# Fitting a nanobody to the helical face of a bacteriocin immunity protein

How do you grip a surface that is greasy in some places and charged in others? The bacteriocin immunity protein of Lactiplantibacillus pentosus offers helices on which leucine, methionine and tyrosine lie among acids and lysines. A binder has to cover the nonpolar patches while leaving the polar groups with partners or with water.

The target sequence is: MDADAETLEQLIETAYQELVDNQQSISYKNGLKRMIHELRNGKGTQFVMIDLYHNFRENDMVPVMLPTNNQKLYQYTWHMLLLLREKELKNRHLISQLAETPTIFDPYL

The starting binder, a nanobody of 115 residues, is: QVQLQESGGGLVQAGGSLRLSCAASGSISSGYMTTWYRQAPGKQREWVATMFSDGFKIYASSVEGRFTLSRDNAKNTVYLQMNSLKPEDTAVYYCNLLDGRGRYWGQGTQVTVSS

This is the structural model for those sequences.
């Protein structure tokens, strides 16, 4: 597992373990478990981060209201996706895959 | 070609402080991300902290409040200030730099915290 995948797995696991069953959406929590599984099965980290962003959005998560480690996961994911978008604007061959990722105008930041 | 050099490791007693440096030589792009990892013998490599190109910083819970990232852009150097060190912080510390052209690793610097 490469360093980016190792980092992302550690962040997701820490965020997952922080969640209390009756305080966050069960769908959101199950999404985090699914993404750990995807990483361990070799799904590319950039695609798992896209899945994470959708997991936040589809479950109407408000980042500043999340527990601390879930906020760290959101901030890491968002900044990494911005970095990939900047790199792809200079490189051009992944632009279509990034069309569904966050922009600098993400309202949850 | 970019080369990274970690420095500042050593032996320190518990409660003490060290400052690690990750200095980049060669041509790097102006927007780079730096991540510190650590690895103790027989353990999985652990993420410690990340500073993004815009200066935003994220720390592992095990080090937050004790470790602080900073950057000197003129020297292309990122620092990890480690305070209130504990024996469990003992590890080889690696820096990693990601810029627009690629990802680069240092050779690591040993940190040993005695009780």
């Amino acid at each position: 597992m490469d360093a980016d995948a190792e980092t992302l797995e550690q962040l997701i696991e820490t965020a997952y373990q922080e969640l209390v069953d009756n305080q966050q959406s069960i769908s959101y929590k199950n999404g985090l478990k699914r993404m750990i599984h995807e990483l361990r099965n070799g799904k590319g980290t950039q695609f798992v981060m896209i899945d994470l962003y959708h997991n936040f959005r589809e479950n109407d998560m408000v980042p500043v209201m999340l527990p601390t480690n879930n906020q760290k996961l959101y901030q890491y994911t968002w900044h990494m996706l911005l970095l990939l978008r900047e790199k792809e604007l200079k490189n051009r061959h992944l632009i279509s895959q990034l069309a569904e990722t966050p922009t600098i105008f993400d309202p949850y930041l | 070609q970019v080369q990274l050099q970690e420095s500042g490791g050593g032996l320190v007693q518990a409660g003490g402080s060290l400052r690690l440096s990750c200095a980049a030589s060669g041509s790097i792009s102006s927007g780079y991300m730096t991540t510190w990892y650590r690895q103790a013998p027989g353990k999985q490599r652990e993420w410690v902290a990340t500073m993004f190109s815009d200066g935003f910083k994220i720390y592992a819970s095990s080090v937050e409040g004790r470790f602080t990232l900073s950057r000197d852009n003129a020297k292309n150097t990122v620092y990890l200030q480690m305070n209130s060190l504990k024996p469990e912080d003992t590890a080889v510390y690696y820096c990693n730099l990601l810029d627009g052209r690629g990802r680069y690793w240092g050779q690591g610097t040993q940190v040993t915290v005695s009780s």

All structures and binding outcomes here are computed rather than measured. Numbering runs sequentially along each chain, without an antibody scheme.

In the starting model, the binder's framework (Tyr37, Arg45, Trp47) meets the target between Ala3 and Leu11, and its CDR3 residue Arg103 pairs with target Asp4. CDR2 lies along the target from Lys72 to Met80, while binder Met33 and Leu98 reach target Leu83. Every substitution is made in the binder and judged against the working design, the best so far.

## Round 1

Is Phe56→Tyr/Arg103→Glu positive, negative or null for predicted affinity? Strongly negative, most likely, and the starting design stays.

Phe56, in CDR2, rests against target Gln75 and His79, and Arg103 forms a salt bridge with target Asp4. The variant cannot be placed with confidence. Glutamate would face an acid with another acid, a plausible cause, though the added hydroxyl at 56 may contribute.

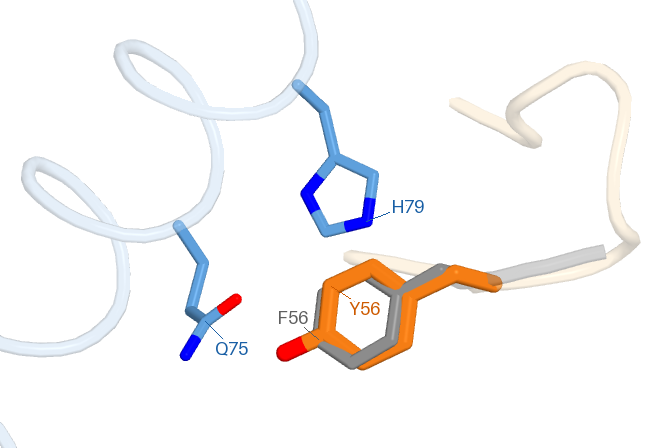
Phe56→Tyr overlaid on the earlier pose by target Gln75 and His79, with the old side chain gray, the new one orange and target residues blue. Only one of the repeated predictions is pictured each time, with dashes for its possible hydrogen bonds; the text counts only contacts that most of the models share.

## Round 2

What does Arg103→Ser do to binding? It is predicted to impair it severely, and is dropped.

Again no reliable pose emerges. Serine is short and neutral, so it cannot replace the salt bridge to target Asp4. Losing that partner appears costly even when no repulsion is introduced.

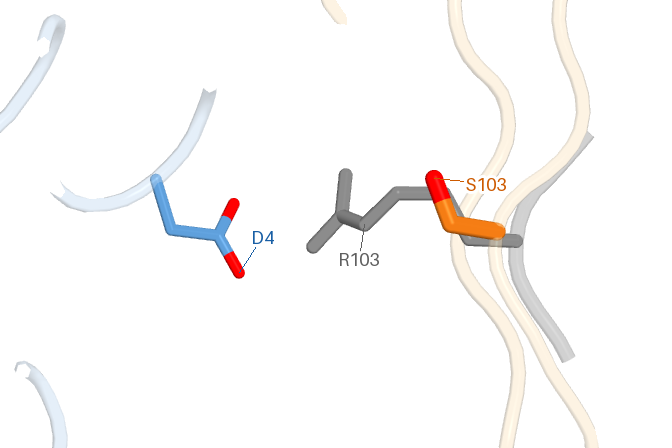
Arg103→Ser overlaid on the earlier pose near target Asp4.

## Round 3

How would you characterise Phe52→Leu/Ile58→Leu? As very unfavourable: modelled binding suffers badly, so neither is kept.

In CDR2, Phe52 covers target Tyr76, His79 and Met80, while Ile58 lies against target Lys72 and Tyr76. The leucines remain hydrophobic, yet the model finds no dependable placement. Shape probably matters as well as greasiness, at one position or both.

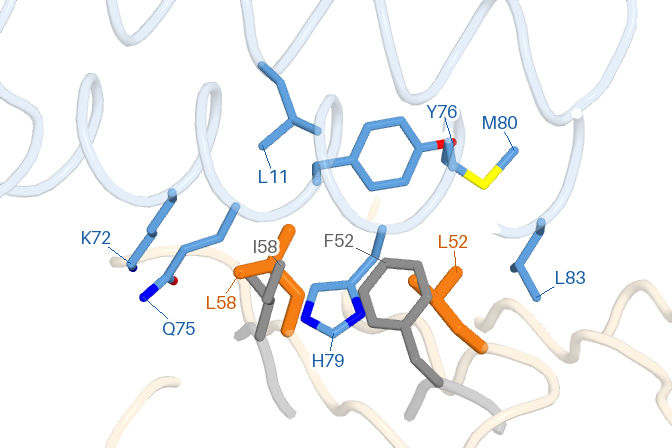
Phe52→Leu/Ile58→Leu with target residues including Lys72, Tyr76, His79 and Met80.

## Round 4

Would you rate Phe52→Trp/Leu98→Gly a gain, a loss or neither? A heavy loss, most likely, and we discard it.

The pose becomes uncertain. Tryptophan may crowd the target patch at Tyr76, His79 and Met80, while glycine removes the CDR3 side chain touching target Leu83 and may loosen the loop. We cannot separate these possibilities.

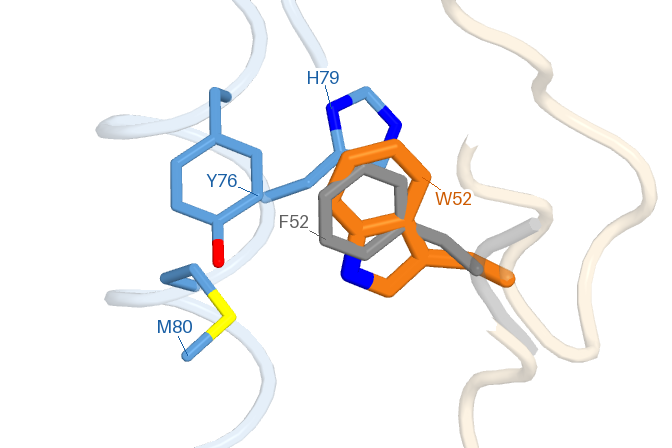
Phe52→Trp beside target Tyr76, His79 and Met80.

## Round 5

What happens to binding with Phe52→Tyr/Leu98→Tyr? It is expected to weaken greatly, leaving the starting design in place.

Position 52 gains only a hydroxyl, whereas 98 trades its leucine, which met target Leu83, for a bulky ring. Either could disturb the fit, but without a trustworthy pose the contacts cannot say which.

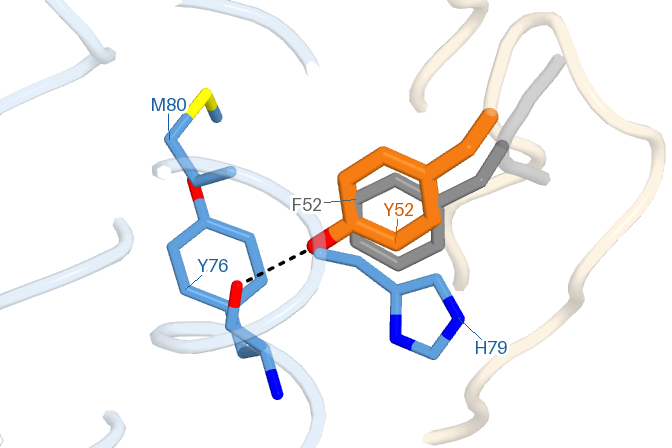
Phe52→Tyr beside target Tyr76, His79 and Met80.

## Round 6

How should we describe the effect of Met33→Tyr? Favourable: predicted binding improves, and this becomes the working design.

Met33, in CDR1, lies against target Met80 and Leu83. Tyrosine preserves that packing and adds a hydrogen bond to target Asp4. Binder Tyr32 also gains contact with target Lys87, and Phe52 with target Leu83. A nonpolar ring with a polar tip seems well suited to a spot where grease borders an acid.

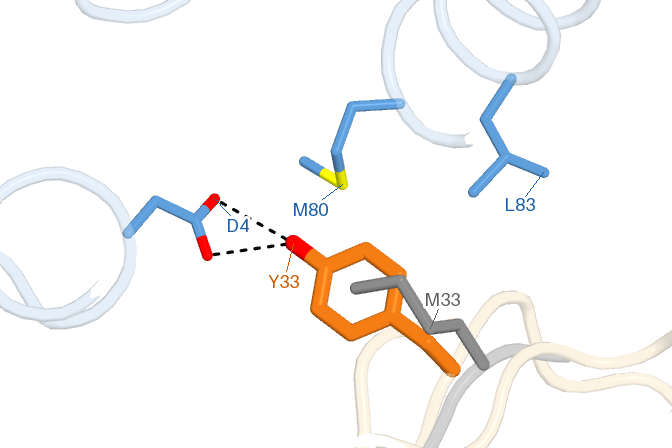
Met33→Tyr with target Asp4, Met80 and Leu83.

## Round 7

Is Leu98→Lys/Arg101→Ser positive, negative or null for affinity? Positive, most likely, and both join the working design.

Leu98 by now only grazes target Lys87. Lys98 has no persistent target contact, nor does CDR3 position 101 before or after. Elsewhere, binder Arg45 and Ser61 regain hydrogen bonds to target Gln10 and Asn69, while some packing is lost. The contacts do not clearly explain the gain.

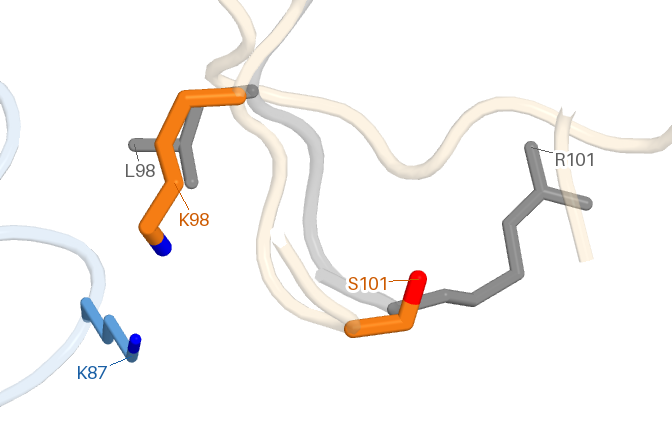
Leu98→Lys/Arg101→Ser near target Lys87.

## Round 8

What does Tyr33→Val/Phe52→Asn do to binding? The prediction is severe impairment, so the working design stands.

Both rings lie on target Met80 and Leu83, and Tyr33 also bonds to target Asp4. With smaller residues in their place, no convincing pose remains. Stripping so much cover from one patch is a likely reason.

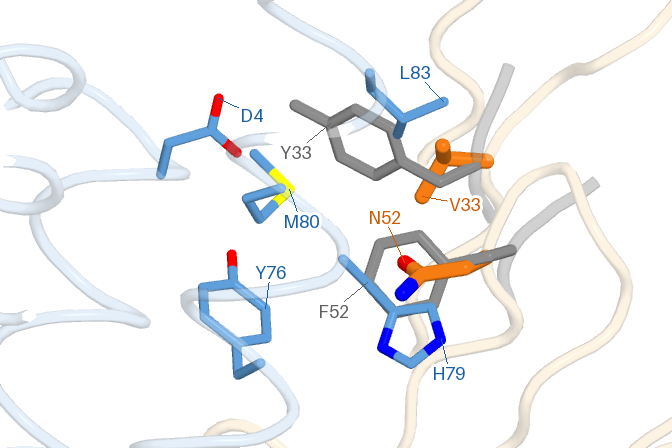
Tyr33→Val/Phe52→Asn overlaid on the earlier pose, with target Asp4, Tyr76, His79, Met80 and Leu83.

## Round 9

How would you characterise Tyr33→Trp/Asp54→Ile? Very unfavourable: computed binding falls sharply, and the pair is rejected.

Tryptophan still covers target Met80 and Leu83, but the hydrogen bond to target Asp4 disappears. In CDR2, Ile54 rests on target His79, which Asp54 scarcely reached. The lost bond is a reasonable suspect, although isoleucine may share the blame.

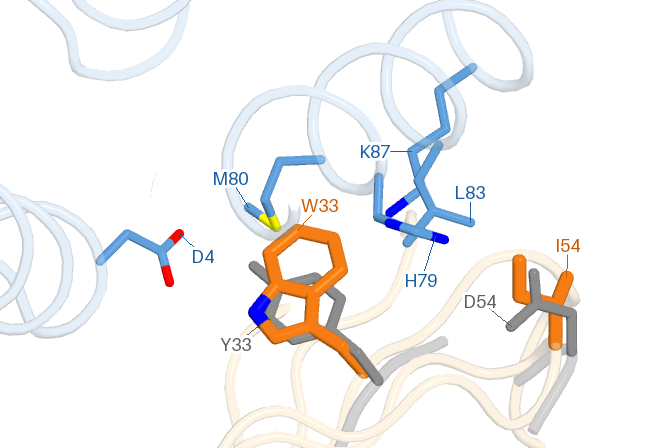
Tyr33→Trp/Asp54→Ile with target Asp4, His79, Met80, Leu83 and Lys87.

## Round 10

Where does Phe52→Lys/Tyr59→His fall: positive, negative or null? Null, most likely, so nothing is carried forward.

Lys52 gives up the ring's contacts with target Tyr76, Met80 and Leu83, but lies along target His79 and hydrogen-bonds to its backbone. That exchange may compensate, so a ring is apparently not obligatory here. CDR2 position 59 keeps its backbone hydrogen bond to target Lys72.

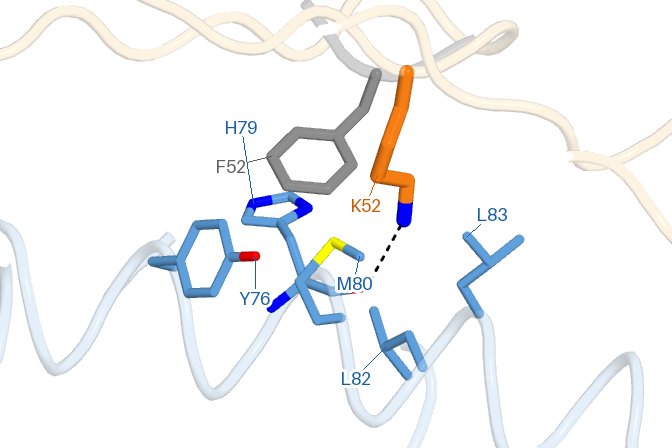
Phe52→Lys with target Tyr76, His79, Met80, Leu82 and Leu83.

## Round 11

What does Arg103→Lys do to binding? It impairs predicted binding, and arginine stays.

In the working design, Arg103 forms salt bridges with target Asp2 and Asp4 and leans on target Ala3. Lysine keeps the bridges but loses the Ala3 contact. Together with serine, this suggests that the position benefits from both positive charge and arginine's broad, flat end.

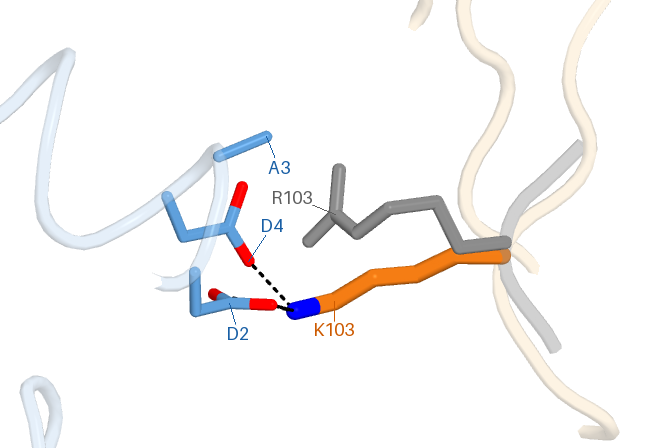
Arg103→Lys with target Asp2, Ala3 and Asp4.

## Round 12

How should we judge Asp54→Tyr/Tyr59→Val? Favourable: modelled binding improves, and both enter the working design.

Asp54 hardly meets target His79, whereas Tyr54 settles against target Leu83. Val59 retains the backbone bond to target Lys72. Binder Tyr32, Tyr37 and Trp47 recover packing, while Arg45 loses its bond to target Gln10. Extra cover on the leucine is an attractive explanation, but neither substitution is tested alone.

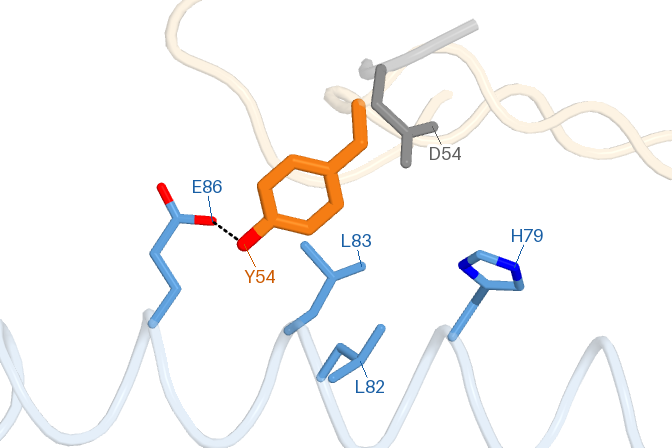
Asp54→Tyr with target His79, Leu82, Leu83 and Glu86.

## Round 13

Is Thr50→Tyr positive, negative or null for affinity? Negative, most likely, so threonine remains.

This CDR2 threonine just brushes target Tyr76. The new ring reaches target Tyr76, His79 and Met80 and hydrogen-bonds to His79. Meanwhile, binder Phe52 loses its hold on target Tyr76 and Met80. The newcomer seems to compete with its neighbour for surface that was already covered.

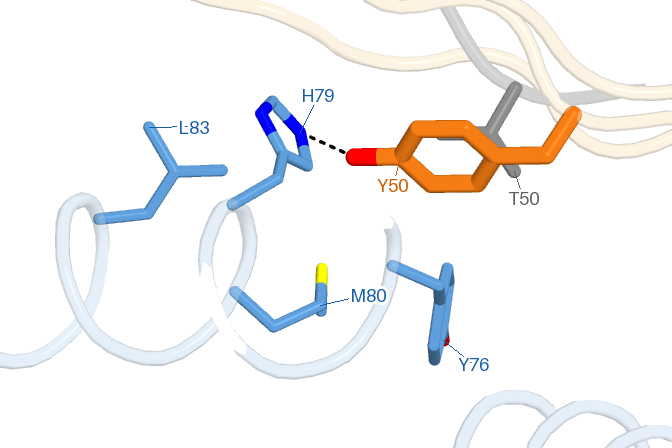
Thr50→Tyr with target Tyr76, His79, Met80 and Leu83.

## Round 14

What becomes of binding with Phe56→Leu/Ile58→Tyr? It is predicted to drop steeply, and neither is kept.

Leu56 keeps target His79 but lets go of Gln75. Tyr58 touches target Gln75 and Tyr76 but leaves Lys72, and binder Ser61 loses its hydrogen bond to target Asn69. Exchanging the places of a ring and a branched chain probably spoils the fit along this helix.

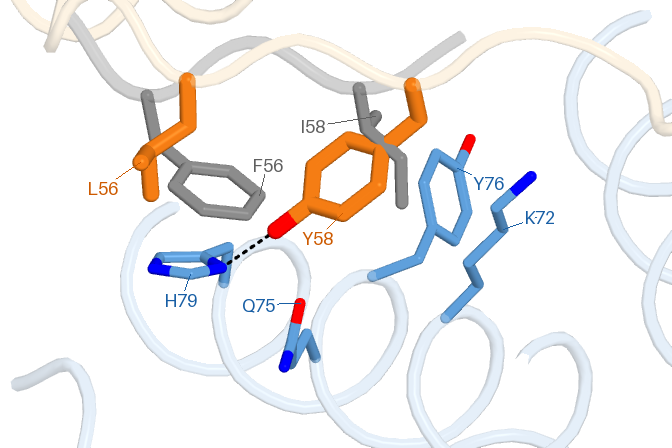
Phe56→Leu/Ile58→Tyr with target Lys72, Gln75, Tyr76 and His79.

## Round 15

How would you characterise Tyr54→Phe/Phe56→Tyr? Very unfavourable: expected binding suffers greatly, so the working design holds.

Position 54 moves from target Leu83 to His79. Position 56 leaves target His79 for Lys72 and gains a hydrogen bond to target Gln75. Moving one hydroxyl between rings thus appears to slide the loop along the helix, and the new bond does not make up for it.

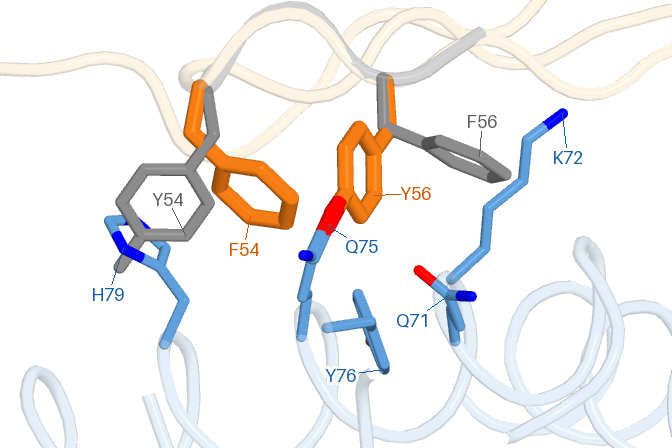
Tyr54→Phe/Phe56→Tyr, with the old binder overlaid on the new pose, near target Lys72, Gln75, Tyr76 and His79.

## Round 16

Would you rate Tyr32→Asp/Ser53→Asn a gain, a loss or neither? Neither, most likely, and it is not adopted.

In CDR1, Tyr32 lies on target Leu83 and Lys87. Aspartate gives up the leucine but forms a salt bridge with the lysine, perhaps an even trade. CDR2 position 53 only skims target Leu83 with either side chain.

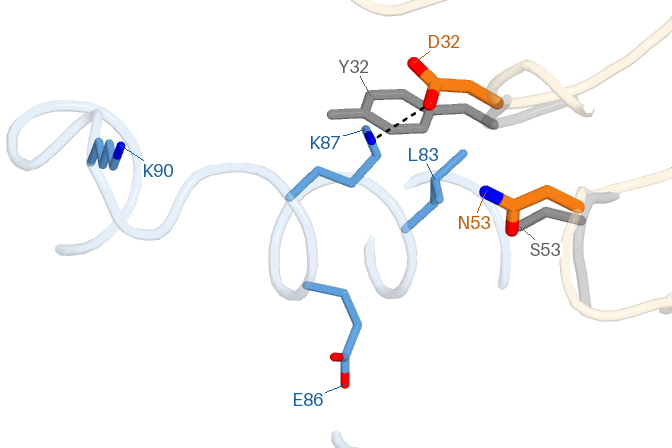
Tyr32→Asp/Ser53→Asn with target Leu83, Glu86, Lys87 and Lys90.

## Round 17

What does Tyr33→Thr do to binding? It severely impairs predicted binding, and tyrosine stays.

Threonine has a hydroxyl too, yet it loses target Asp4 and Met80 and scarcely reaches Leu83. Binder Lys98 picks up a salt bridge to target Asp4 without rescuing the result. The hydroxyl seems useful only with a ring to carry it far enough and fill the space between.

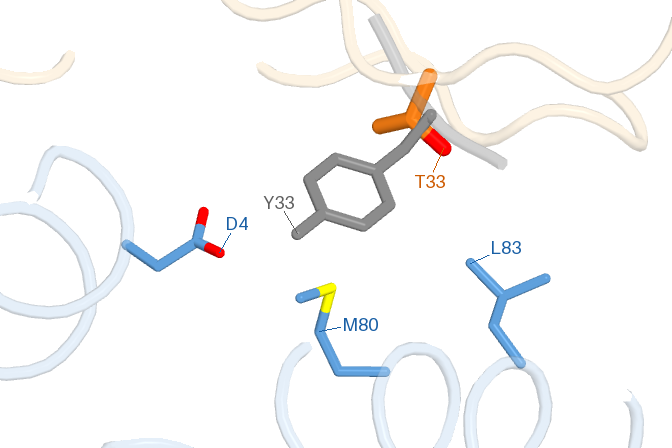
Tyr33→Thr with target Asp4, Met80 and Leu83.

## Round 18

How should we describe Tyr32→Ile/Tyr54→Phe? Very unfavourable: computed binding suffers heavily, and the pair is discarded.

Both tyrosines lie on target Leu83, with Tyr32 also on target Lys87. Neither replacement holds a lasting contact, and the binder shifts position. Phe54 has now left that leucine in both variants containing it, which hints that the hydroxyl helps position the ring, though it is never removed alone.

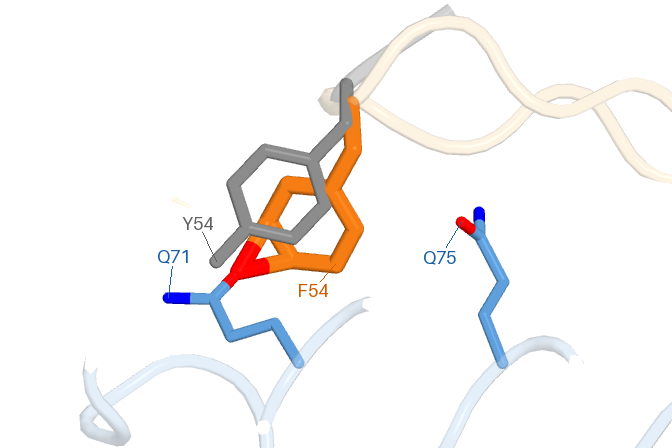
Tyr54→Phe, with the old binder overlaid on the new pose, near target Gln71 and Gln75.

## What does this target want?

The best design is that of round 12, carrying Met33→Tyr/Asp54→Tyr/Tyr59→Val/Leu98→Lys/Arg101→Ser. It is predicted to bind far better than the start, with a confidently modelled interface.

Its sequence is: QVQLQESGGGLVQAGGSLRLSCAASGSISSGYYTTWYRQAPGKQREWVATMFSYGFKIVASSVEGRFTLSRDNAKNTVYLQMNSLKPEDTAVYYCNLKDGSGRYWGQGTQVTVSS

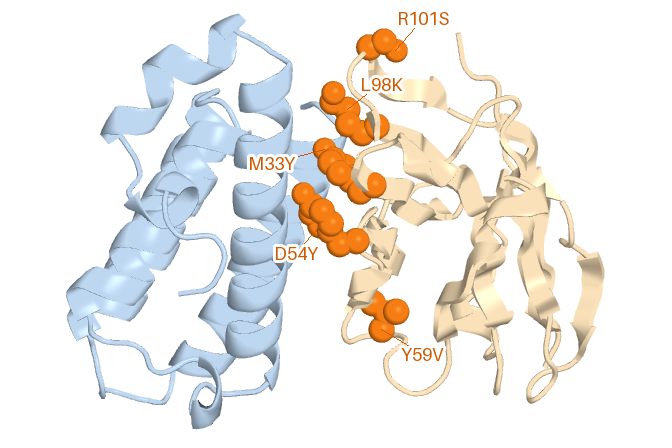
The whole final complex, with the target pale blue, the binder pale orange and side chains that differ from the start as orange spheres.

The predictions most clearly favour binder Tyr33, which joins target Asp4 to the Met80 and Leu83 patch, and binder Arg103, which pairs with that same acid and leans on target Ala3. They also favour keeping CDR2's Phe52, Tyr54, Phe56 and Ile58 along the target helix from Lys72 to Leu83, although that evidence comes from paired substitutions. The framework's Tyr37, Arg45, Trp47, Ser61, Glu64 and Trp105 complete the modelled interface but are never varied.

There seems to be latitude at binder position 59, which bonds through its backbone, and where a polar contact can replace packing, as with Lys52 or Asp32. Binder Lys98 sits near the like charge of target Lys87, so its presence does not establish a preference for lysine.

The predictions argue against short side chains at binder position 33, giving up arginine at 103, a bulky ring at 50, and reshuffling the rings of CDR2. Here an added contact is a poor bargain when it appears to displace a neighbour that already fits.